The target was a bacterial glutaredoxin, a small thiol-disulfide redox protein, and the binder was a nanobody. The site centred on the target's Cys-Pro-Tyr-Cys motif and the neighbouring loops and helices. All structures and binding outcomes came from computational prediction, with nothing measured at the bench.

Target sequence: MKKFTIYTTNVCPYCVRAKALFDRKGFAYDELNAEDAKIREEMLAKSGGMRTVPQIFLGHIHIGGCDELYALEKDGKLDGMVEG

Starting nanobody, numbered sequentially along the chain: EVQLVESGGGLVQPGGSLRLSCAASGRIDSSYFVAWYRQAPGKGRELVAGIVLKGGGGYADSVKGRFTISRDNAKNTLYLQMNSLRPEDTAVYYCVATRFGIRYGVPLLEEDFDYWGQGTLVTVSS

Here is the predicted structure of the unmutated complex.
Amino acid sequence: MKKFTIYTTNVCPYCVRAKALFDRKGFAYDELNAEDAKIREEMLAKSGGMRTVPQIFLGHIHIGGCDELYALEKDGKLDGMVEG
Amino acid sequence: EVQLVESGGGLVQPGGSLRLSCAASGRIDSSYFVAWYRQAPGKGRELVAGIVLKGGGGYADSVKGRFTISRDNAKNTLYLQMNSLRPEDTAVYYCVATRFGIRYGVPLLEEDFDYWGQGTLVTVSS
Repeated sequence: MKKFTIYTTNVCPYCVRAKALFDRKGFAYDELNAEDAKIREEMLAKSGGMRTVPQIFLGHIHIGGCDELYALEKDGKLDGMVEG
Repeated sequence: EVQLVESGGGLVQPGGSLRLSCAASGRIDSSYFVAWYRQAPGKGRELVAGIVLKGGGGYADSVKGRFTISRDNAKNTLYLQMNSLRPEDTAVYYCVATRFGIRYGVPLLEEDFDYWGQGTLVTVSS
């Protein structure tokens, strides 16, 4: 199964919501806290300059934020992407 | 346009409690992320708590379990309940808001918050 990477900050209700979906589905993820400047620079580079959290990746694929993650689940696509 | 006015700061002993209020002049609806920053003497600003209309609050690790953010939509007011205060909580506390609400996530940087109050001083000292 592929593993998610989620960039978060400490004060981020949408990050909590995204992680709740990961937990409910049993999806593995690494959390990187963008309060750290190096992690923040990494997030900006990988996301093409997106300045909001969460930013979610599955391998090299940029999923987007919380809304994009939930849309994939609603469309039934998320399980297949993780399994592939 | 939104104007934010903080109140409730003051001097308190370690272990004490304070409740900060933030009155908003404009309507803060579900499209807004609202939060509290603080700035300790000689330090940069840090985001300590934030809330969206339909979500729970988020908290910095340094304040989790001690601070509670809430809102009263009828009064267009936000609150920060601060319990078990420590000397390191001494800071000017700023109420902030921005329109990046539910659909777009939470701003990463303080410069992306559109509205700032003037601040209220909290001093925690024996």

In the starting model, binder Phe33, Leu47 and Val52 covered a patch formed by target Val11, Pro13 and Tyr14. In CDR3, Val106 and Leu108 made backbone hydrogen bonds with target Val53 and Arg51, respectively, while binder Glu111 and Asp112 formed salt bridges with that arginine. Each trial was built on the incumbent, the best design so far, and mutations were carried forward only when they improved on it.

When p.Leu109Glu was introduced in the first trial, predicted binding held steady. This CDR3 leucine had rested against target Arg51, whereas the glutamate formed a salt bridge with target Arg40, apparently an even exchange.

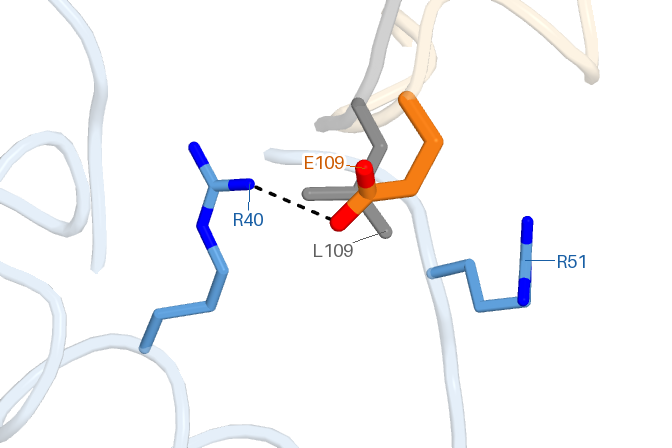
The p.Leu109Glu mutation, with the old side chain in gray, the new one in orange, and target Arg40 and Arg51 in blue. Dashes in these pictures mark polar contacts in a single prediction; the text follows the consensus of the predictions, so the two can differ.

On a quick pass, p.Gly58Gln + p.Gly105Phe + p.Leu108Tyr seemed to hurt predicted binding. Gly58 in CDR2 and Gly105 in CDR3 had only grazed the target, while binder Leu108 had nestled among target Arg40, Met43, Arg51 and Val53. The variant could not be placed reliably. Crowding was plausible, since every replacement was larger, but no single mutation could be blamed.

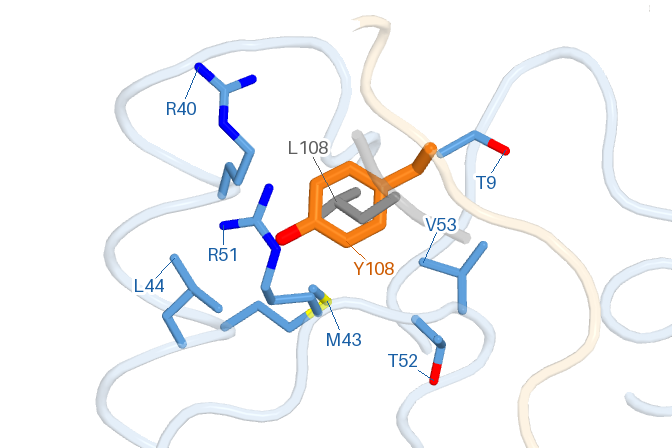
The p.Leu108Tyr mutation among target residues including Arg40, Met43, Arg51 and Val53.

The modelled interface after p.Gly105Leu alone was plausibly less stable. The glycine had lain close to target Tyr14, Thr52 and Val53, and with leucine there was no convincing bound arrangement. The gap was perhaps too narrow for so large a side chain.

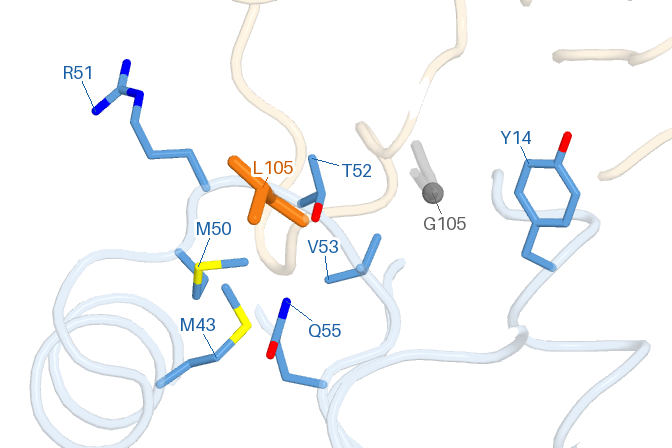
The p.Gly105Leu variant laid onto the earlier pose, near target Tyr14, Thr52 and Val53.

Against the incumbent, p.Gly56Val was predicted to leave binding unchanged. Glycine and valine alike merely brushed target Pro13 from CDR2, so the added bulk found little to cover. Binder Val52 lost its contact with that proline at no evident cost.

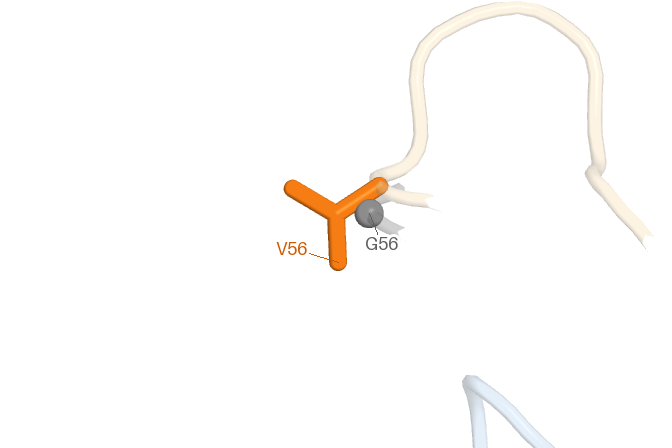
The p.Gly56Val mutation, with no target residue near enough to draw.

For p.Tyr59Leu, the prediction was a binder likely on par with the incumbent. This CDR2 tyrosine had bonded to target Asn10 backbone to backbone, which need not require a particular side chain. The variant's pose was too uncertain to tell whether the bond survived.

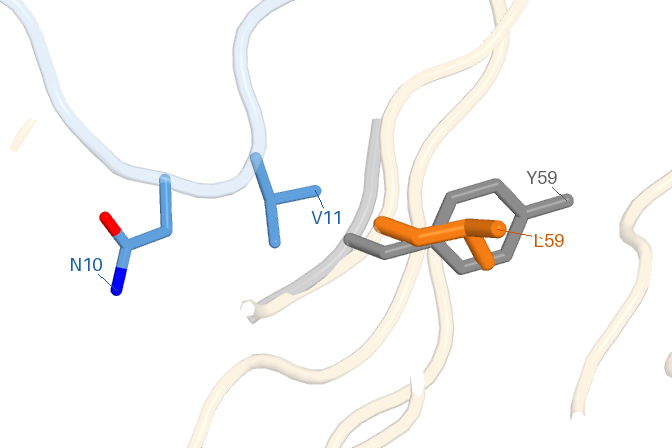
The p.Tyr59Leu mutation beside target Asn10 and Val11.

So, p.Phe33Thr + p.Tyr59Gly + p.Leu108Tyr versus the incumbent: the variant was predicted to bind more weakly. It removed the CDR1 ring lying on target Pro13, made the backbone facing target Asn10 more flexible, and put a phenol where leucine had met target Met43 and Val53. Any of these could have mattered, and no dependable pose emerged to separate them.

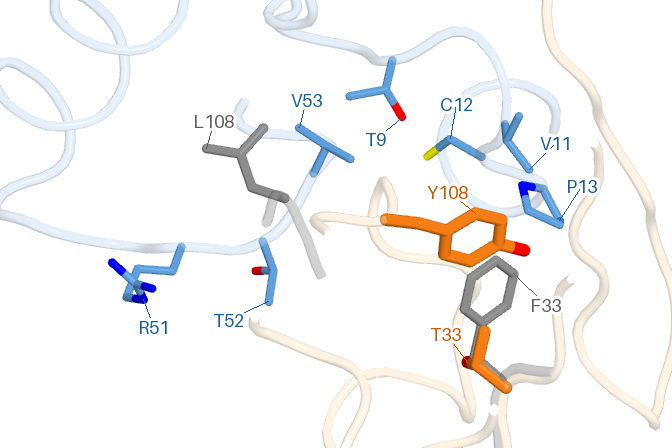
The p.Leu108Tyr and p.Phe33Thr mutations laid onto the earlier pose, with target residues including Val11, Pro13, Arg51 and Val53.

Introducing p.Phe33Leu + p.Ile51Leu + p.Tyr104Phe gave looser predicted binding. Binder Phe33 had covered target Pro13, binder Ile51 had skimmed it, and binder Tyr104 had shared a backbone-mediated hydrogen bond with target Thr52. The mutations were chemically conservative, yet the complex could not be modelled with confidence and the cause stayed unresolved.

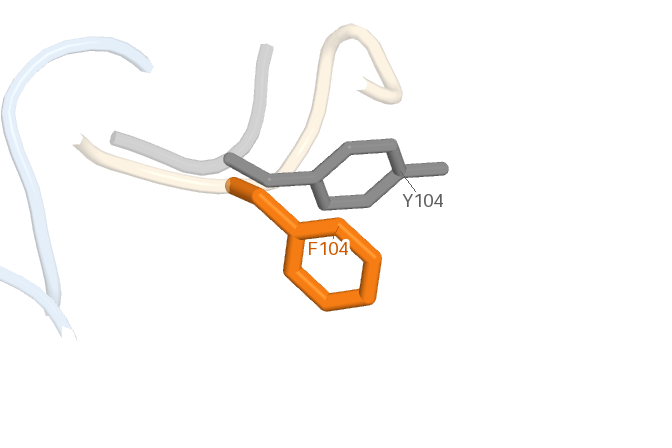
The p.Tyr104Phe mutation, with no target residue within drawing range.

At first look, p.Phe33Tyr + p.Tyr59Met + p.Glu111Gln seemed to impair computed binding. It added a hydroxyl to the ring on target Pro13, changed the residue opposite target Asn10, and neutralised a charge paired with target Arg51. Burying a polar group or losing a salt bridge could each have been costly, though without a trustworthy pose both remained guesses.

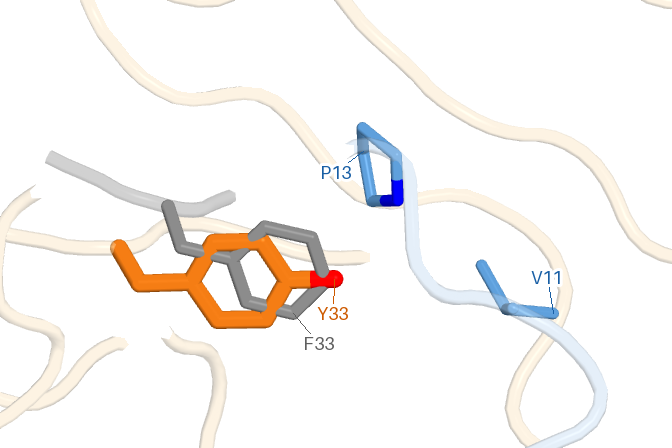
The p.Phe33Tyr mutation beside target Val11 and Pro13.

After p.Leu109Gln, the predicted interface was plausibly as stable as before. Packing against target Arg51 gave way to a hydrogen bond with it, and binder Tyr59 lost its backbone bond to target Asn10. With leucine, glutamate and glutamine all comparable, binder position 109 looked permissive, perhaps because arginine offers both a greasy stem and a polar tip.

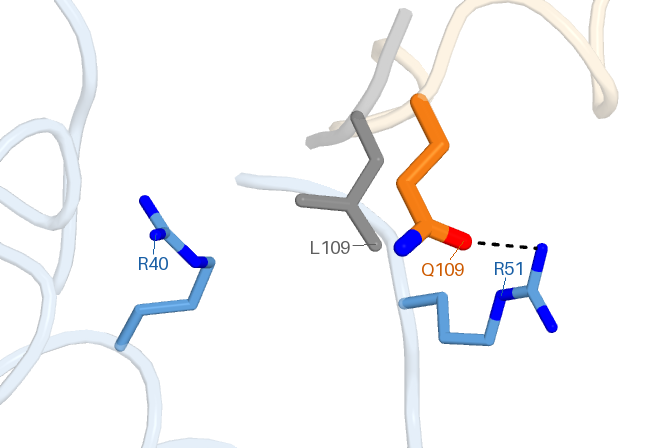
The p.Leu109Gln mutation with target Arg40 and Arg51.

Relative to the incumbent, p.Arg103Pro was predicted to bind no differently. The CDR3 arginine had only just reached target Asp67, and proline made no lasting contact. Elsewhere, binder Leu108 picked up target Ala34, while binder Tyr59 let go of target Asn10.

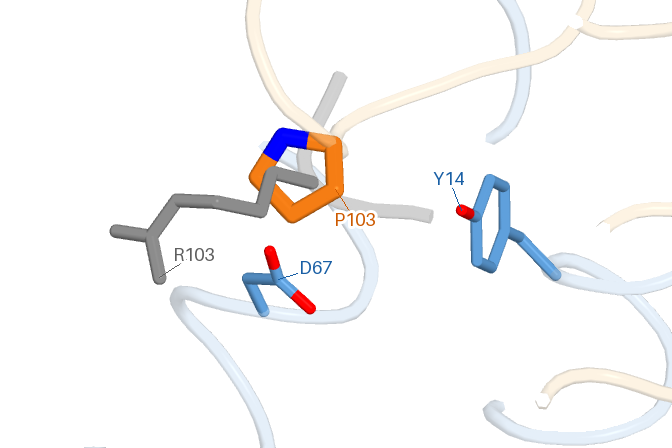
The p.Arg103Pro mutation with target Tyr14 and Asp67.

The computed verdict on p.Phe33Ile was a binder likely looser than the incumbent. The ring on target Pro13 was gone, and no reliable pose remained. This trial isolated the position and suggested that hydrophobicity alone was insufficient: a flat aromatic face stacks against proline in a way that branched isoleucine cannot.

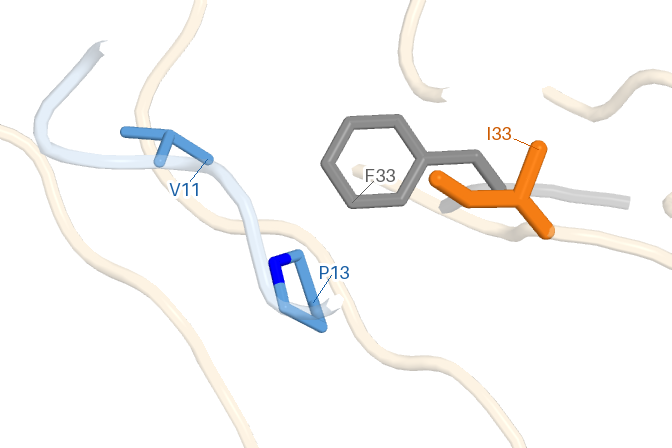
The p.Phe33Ile mutation beside target Val11 and Pro13.

Then p.Gly58Ala versus the incumbent: the variant was predicted to bind more tightly. Where glycine had hardly made contact, alanine settled against target Val11, Cys12 and Pro13, its methyl probably filling a small hollow. The gain came despite losing the bond from binder Tyr59 to target Asn10 and the packing of binder Leu108 against target Met43. This variant became the incumbent.

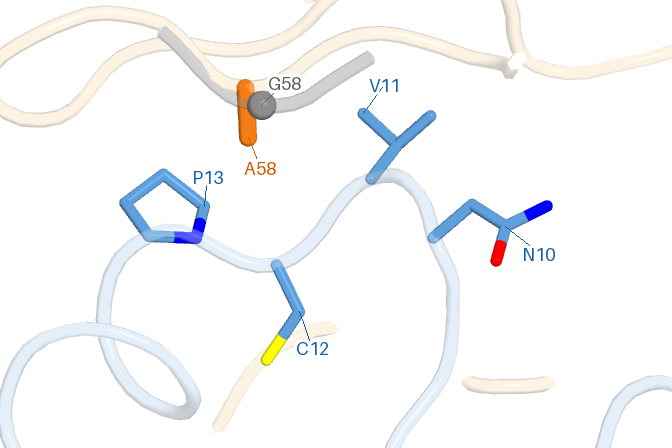
The p.Gly58Ala mutation with target Asn10, Val11, Cys12 and Pro13.

When p.Ala58Tyr was introduced, predicted binding became far looser. The alanine had fitted against target Val11, Cys12 and Pro13, whereas tyrosine yielded no credible complex. A space suited to a methyl presumably could not take a phenol ring, and alanine stayed.

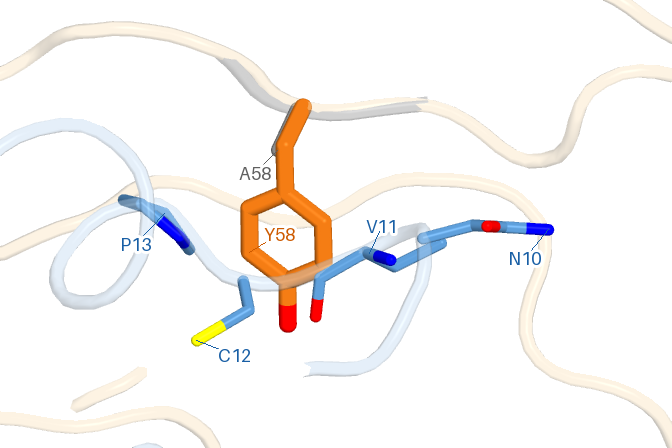
The p.Ala58Tyr variant laid onto the earlier pose, with target Asn10, Val11, Cys12 and Pro13.

A quick reading of p.Tyr104Gly was that it seemed to help predicted binding. In the incumbent, this CDR3 tyrosine no longer held any consistent target contact, whereas glycine made a backbone hydrogen bond to target Asp67. Binder Gly101 and Val106 also engaged target Tyr14, and binder Phe100 moved from there to target Thr52. Glycine's flexibility may have let the loop reseat itself, and the mutation was kept.

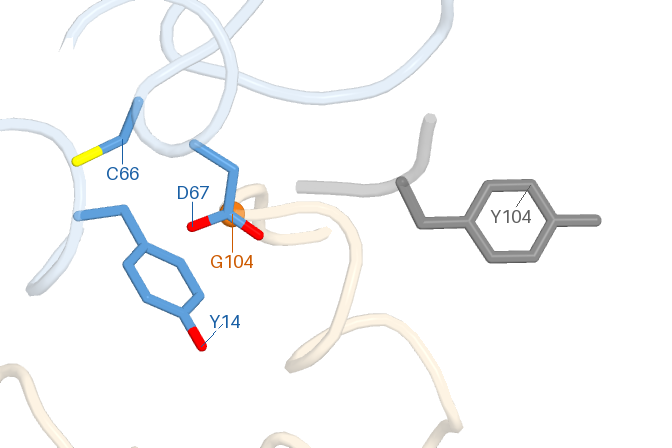
The p.Tyr104Gly mutation, with the old binder laid onto the new pose near target Tyr14, Cys66 and Asp67.

The computed interface after p.Gly101Asn was plausibly as stable as the incumbent's. This CDR3 position lost its backbone hydrogen bond to target Tyr14 and found no new partner, while binder Phe100 swung back from target Thr52 to Tyr14. The bond was apparently either dispensable or compensated.

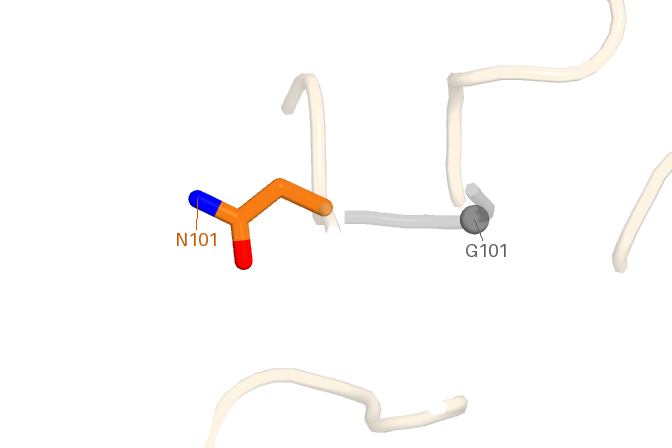
The p.Gly101Asn mutation, with the old binder laid onto the new pose and no target residue close enough to draw.

Against an incumbent now carrying Ala58 and Gly104, p.Arg103Pro was again predicted to leave binding unchanged. Arginine had lightly touched target Asp67 and Glu68. Proline sat more closely against Asp67, but binder Gly101 lost its bond to target Tyr14, possibly cancelling any benefit.

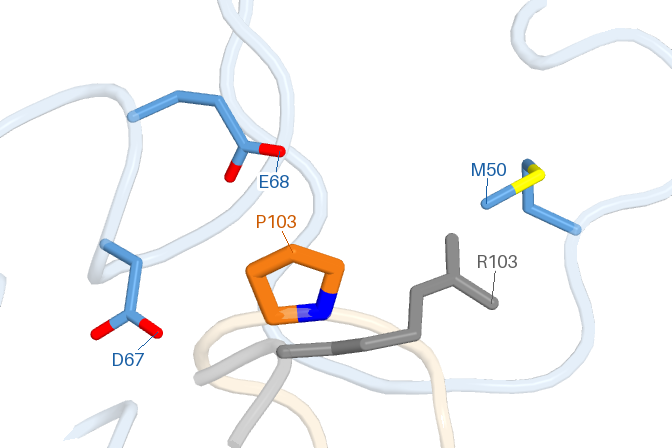
The p.Arg103Pro mutation with target Met50, Asp67 and Glu68.

For p.Gly55Val, the prediction was a binder likely tighter than the incumbent. This CDR2 glycine had made no persistent contact, but valine reached target Pro13, Tyr14 and Arg17, probably burying nonpolar surface at the start of that helix. Binder Leu108 also gained target Leu44, while binder Val106 slipped off target Tyr14. The valine was carried forward.

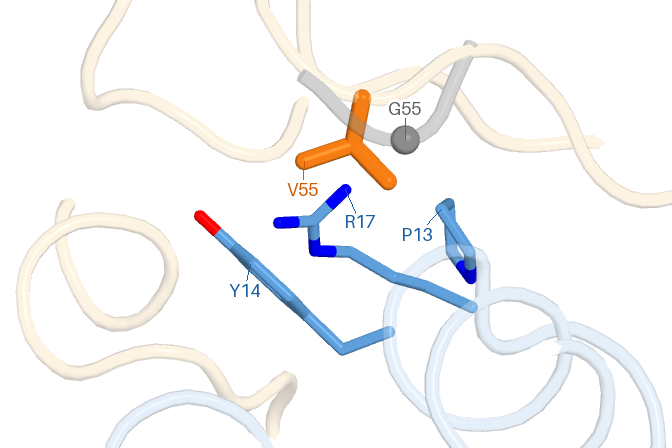
The p.Gly55Val mutation with target Pro13, Tyr14 and Arg17.

So, p.Phe100Leu + p.Ile102Asn + p.Leu108Phe versus the incumbent: the variant was predicted to bind more tightly. Binder Leu100 gave up the old contact with target Thr52 and only grazed Tyr14, and binder position 102 stayed marginal to target Asp67. At binder position 108, phenylalanine kept target Arg40 and Met43, lost leucine's contacts with Leu44 and Arg51, including the backbone bond, and gained Thr9, Ala34 and Val53.

Elsewhere, binder Arg103 met target Met50 and binder Val106 met target Pro13 and Tyr14, while binder Gly101 lost its hydrogen bond. Better filling of the pocket by the ring was an attractive explanation, but no variant isolated it. All three mutations were kept.

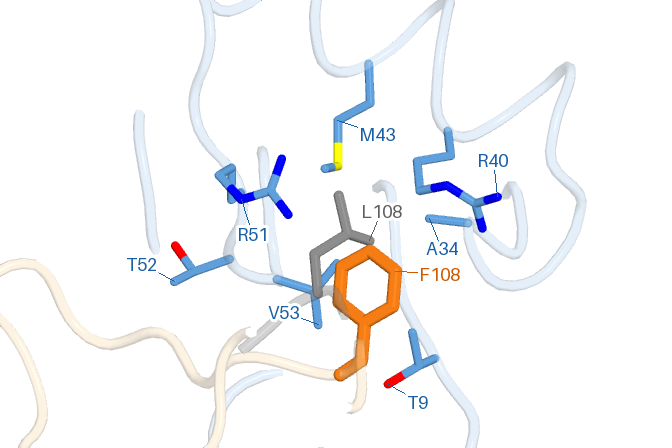
The p.Leu108Phe mutation among target residues including Thr9, Ala34, Arg40, Met43 and Val53.

Introducing p.Gly105Ala gave tighter predicted binding. Glycine had hovered near target Tyr14, Thr52, Val53 and Pro54. Alanine pressed against Thr52 and Val53, and binder Phe108 also gained contact with that threonine. Since leucine had fared worse here, albeit in an earlier background, the gap seemed to have room for a methyl and little more. The alanine was retained.

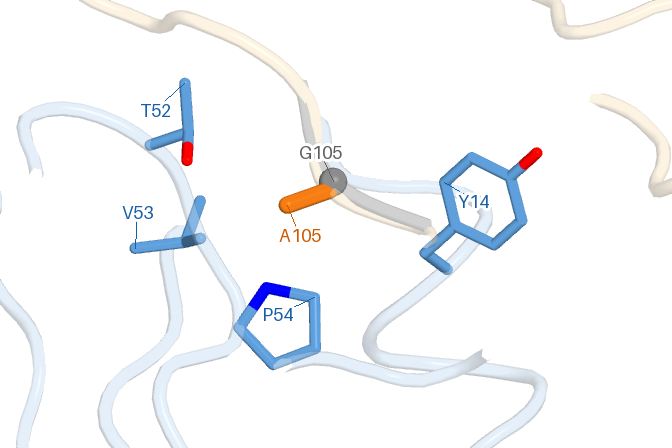
The p.Gly105Ala mutation with target Tyr14, Thr52, Val53 and Pro54.

The best design overall carried p.Gly55Val + p.Gly58Ala + p.Phe100Leu + p.Ile102Asn + p.Tyr104Gly + p.Gly105Ala + p.Leu108Phe. It was predicted to bind far better than the starting nanobody, with a confidently modelled interface.

Final sequence: EVQLVESGGGLVQPGGSLRLSCAASGRIDSSYFVAWYRQAPGKGRELVAGIVLKVGGAYADSVKGRFTISRDNAKNTLYLQMNSLRPEDTAVYYCVATRLGNRGAVPFLEEDFDYWGQGTLVTVSS

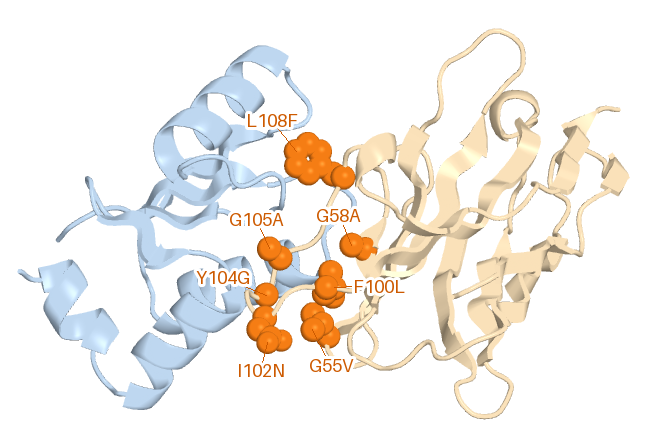
The whole final complex, with the target in pale blue, the binder in pale orange, and side chains that differ from the start as orange spheres.

The predictions favored close, nonpolar coverage of the target from Val11 to Tyr14. On the binder, that meant phenylalanine at 33, valine at 55 and alanine at 58, alongside Leu47 and Val52, which were never varied. In CDR3 they favored glycine at 104, whose backbone bonded to target Cys66 and Asp67, and alanine at 105 against target Thr52 and Val53. Binder Val106 kept its backbone bond to target Val53, and binder Phe108 occupied the pocket by target Met43, although its benefit was seen only in combination.

Charge pairs completed the model, binder Glu111 and Asp112 with target Arg51 and binder Arg103 with target Glu68, though none was shown to be essential. Binder positions 56, 59, 101, 103 and 109 tolerated the single mutations tried. The predictions argued against bulky residues at 58 or 105, against replacing Phe33 and, more tentatively, against tyrosine at 108, which appeared only in poorer combinations. Where the binder's backbone already lay close against this target, at 58 and 105, they favored adding just a methyl.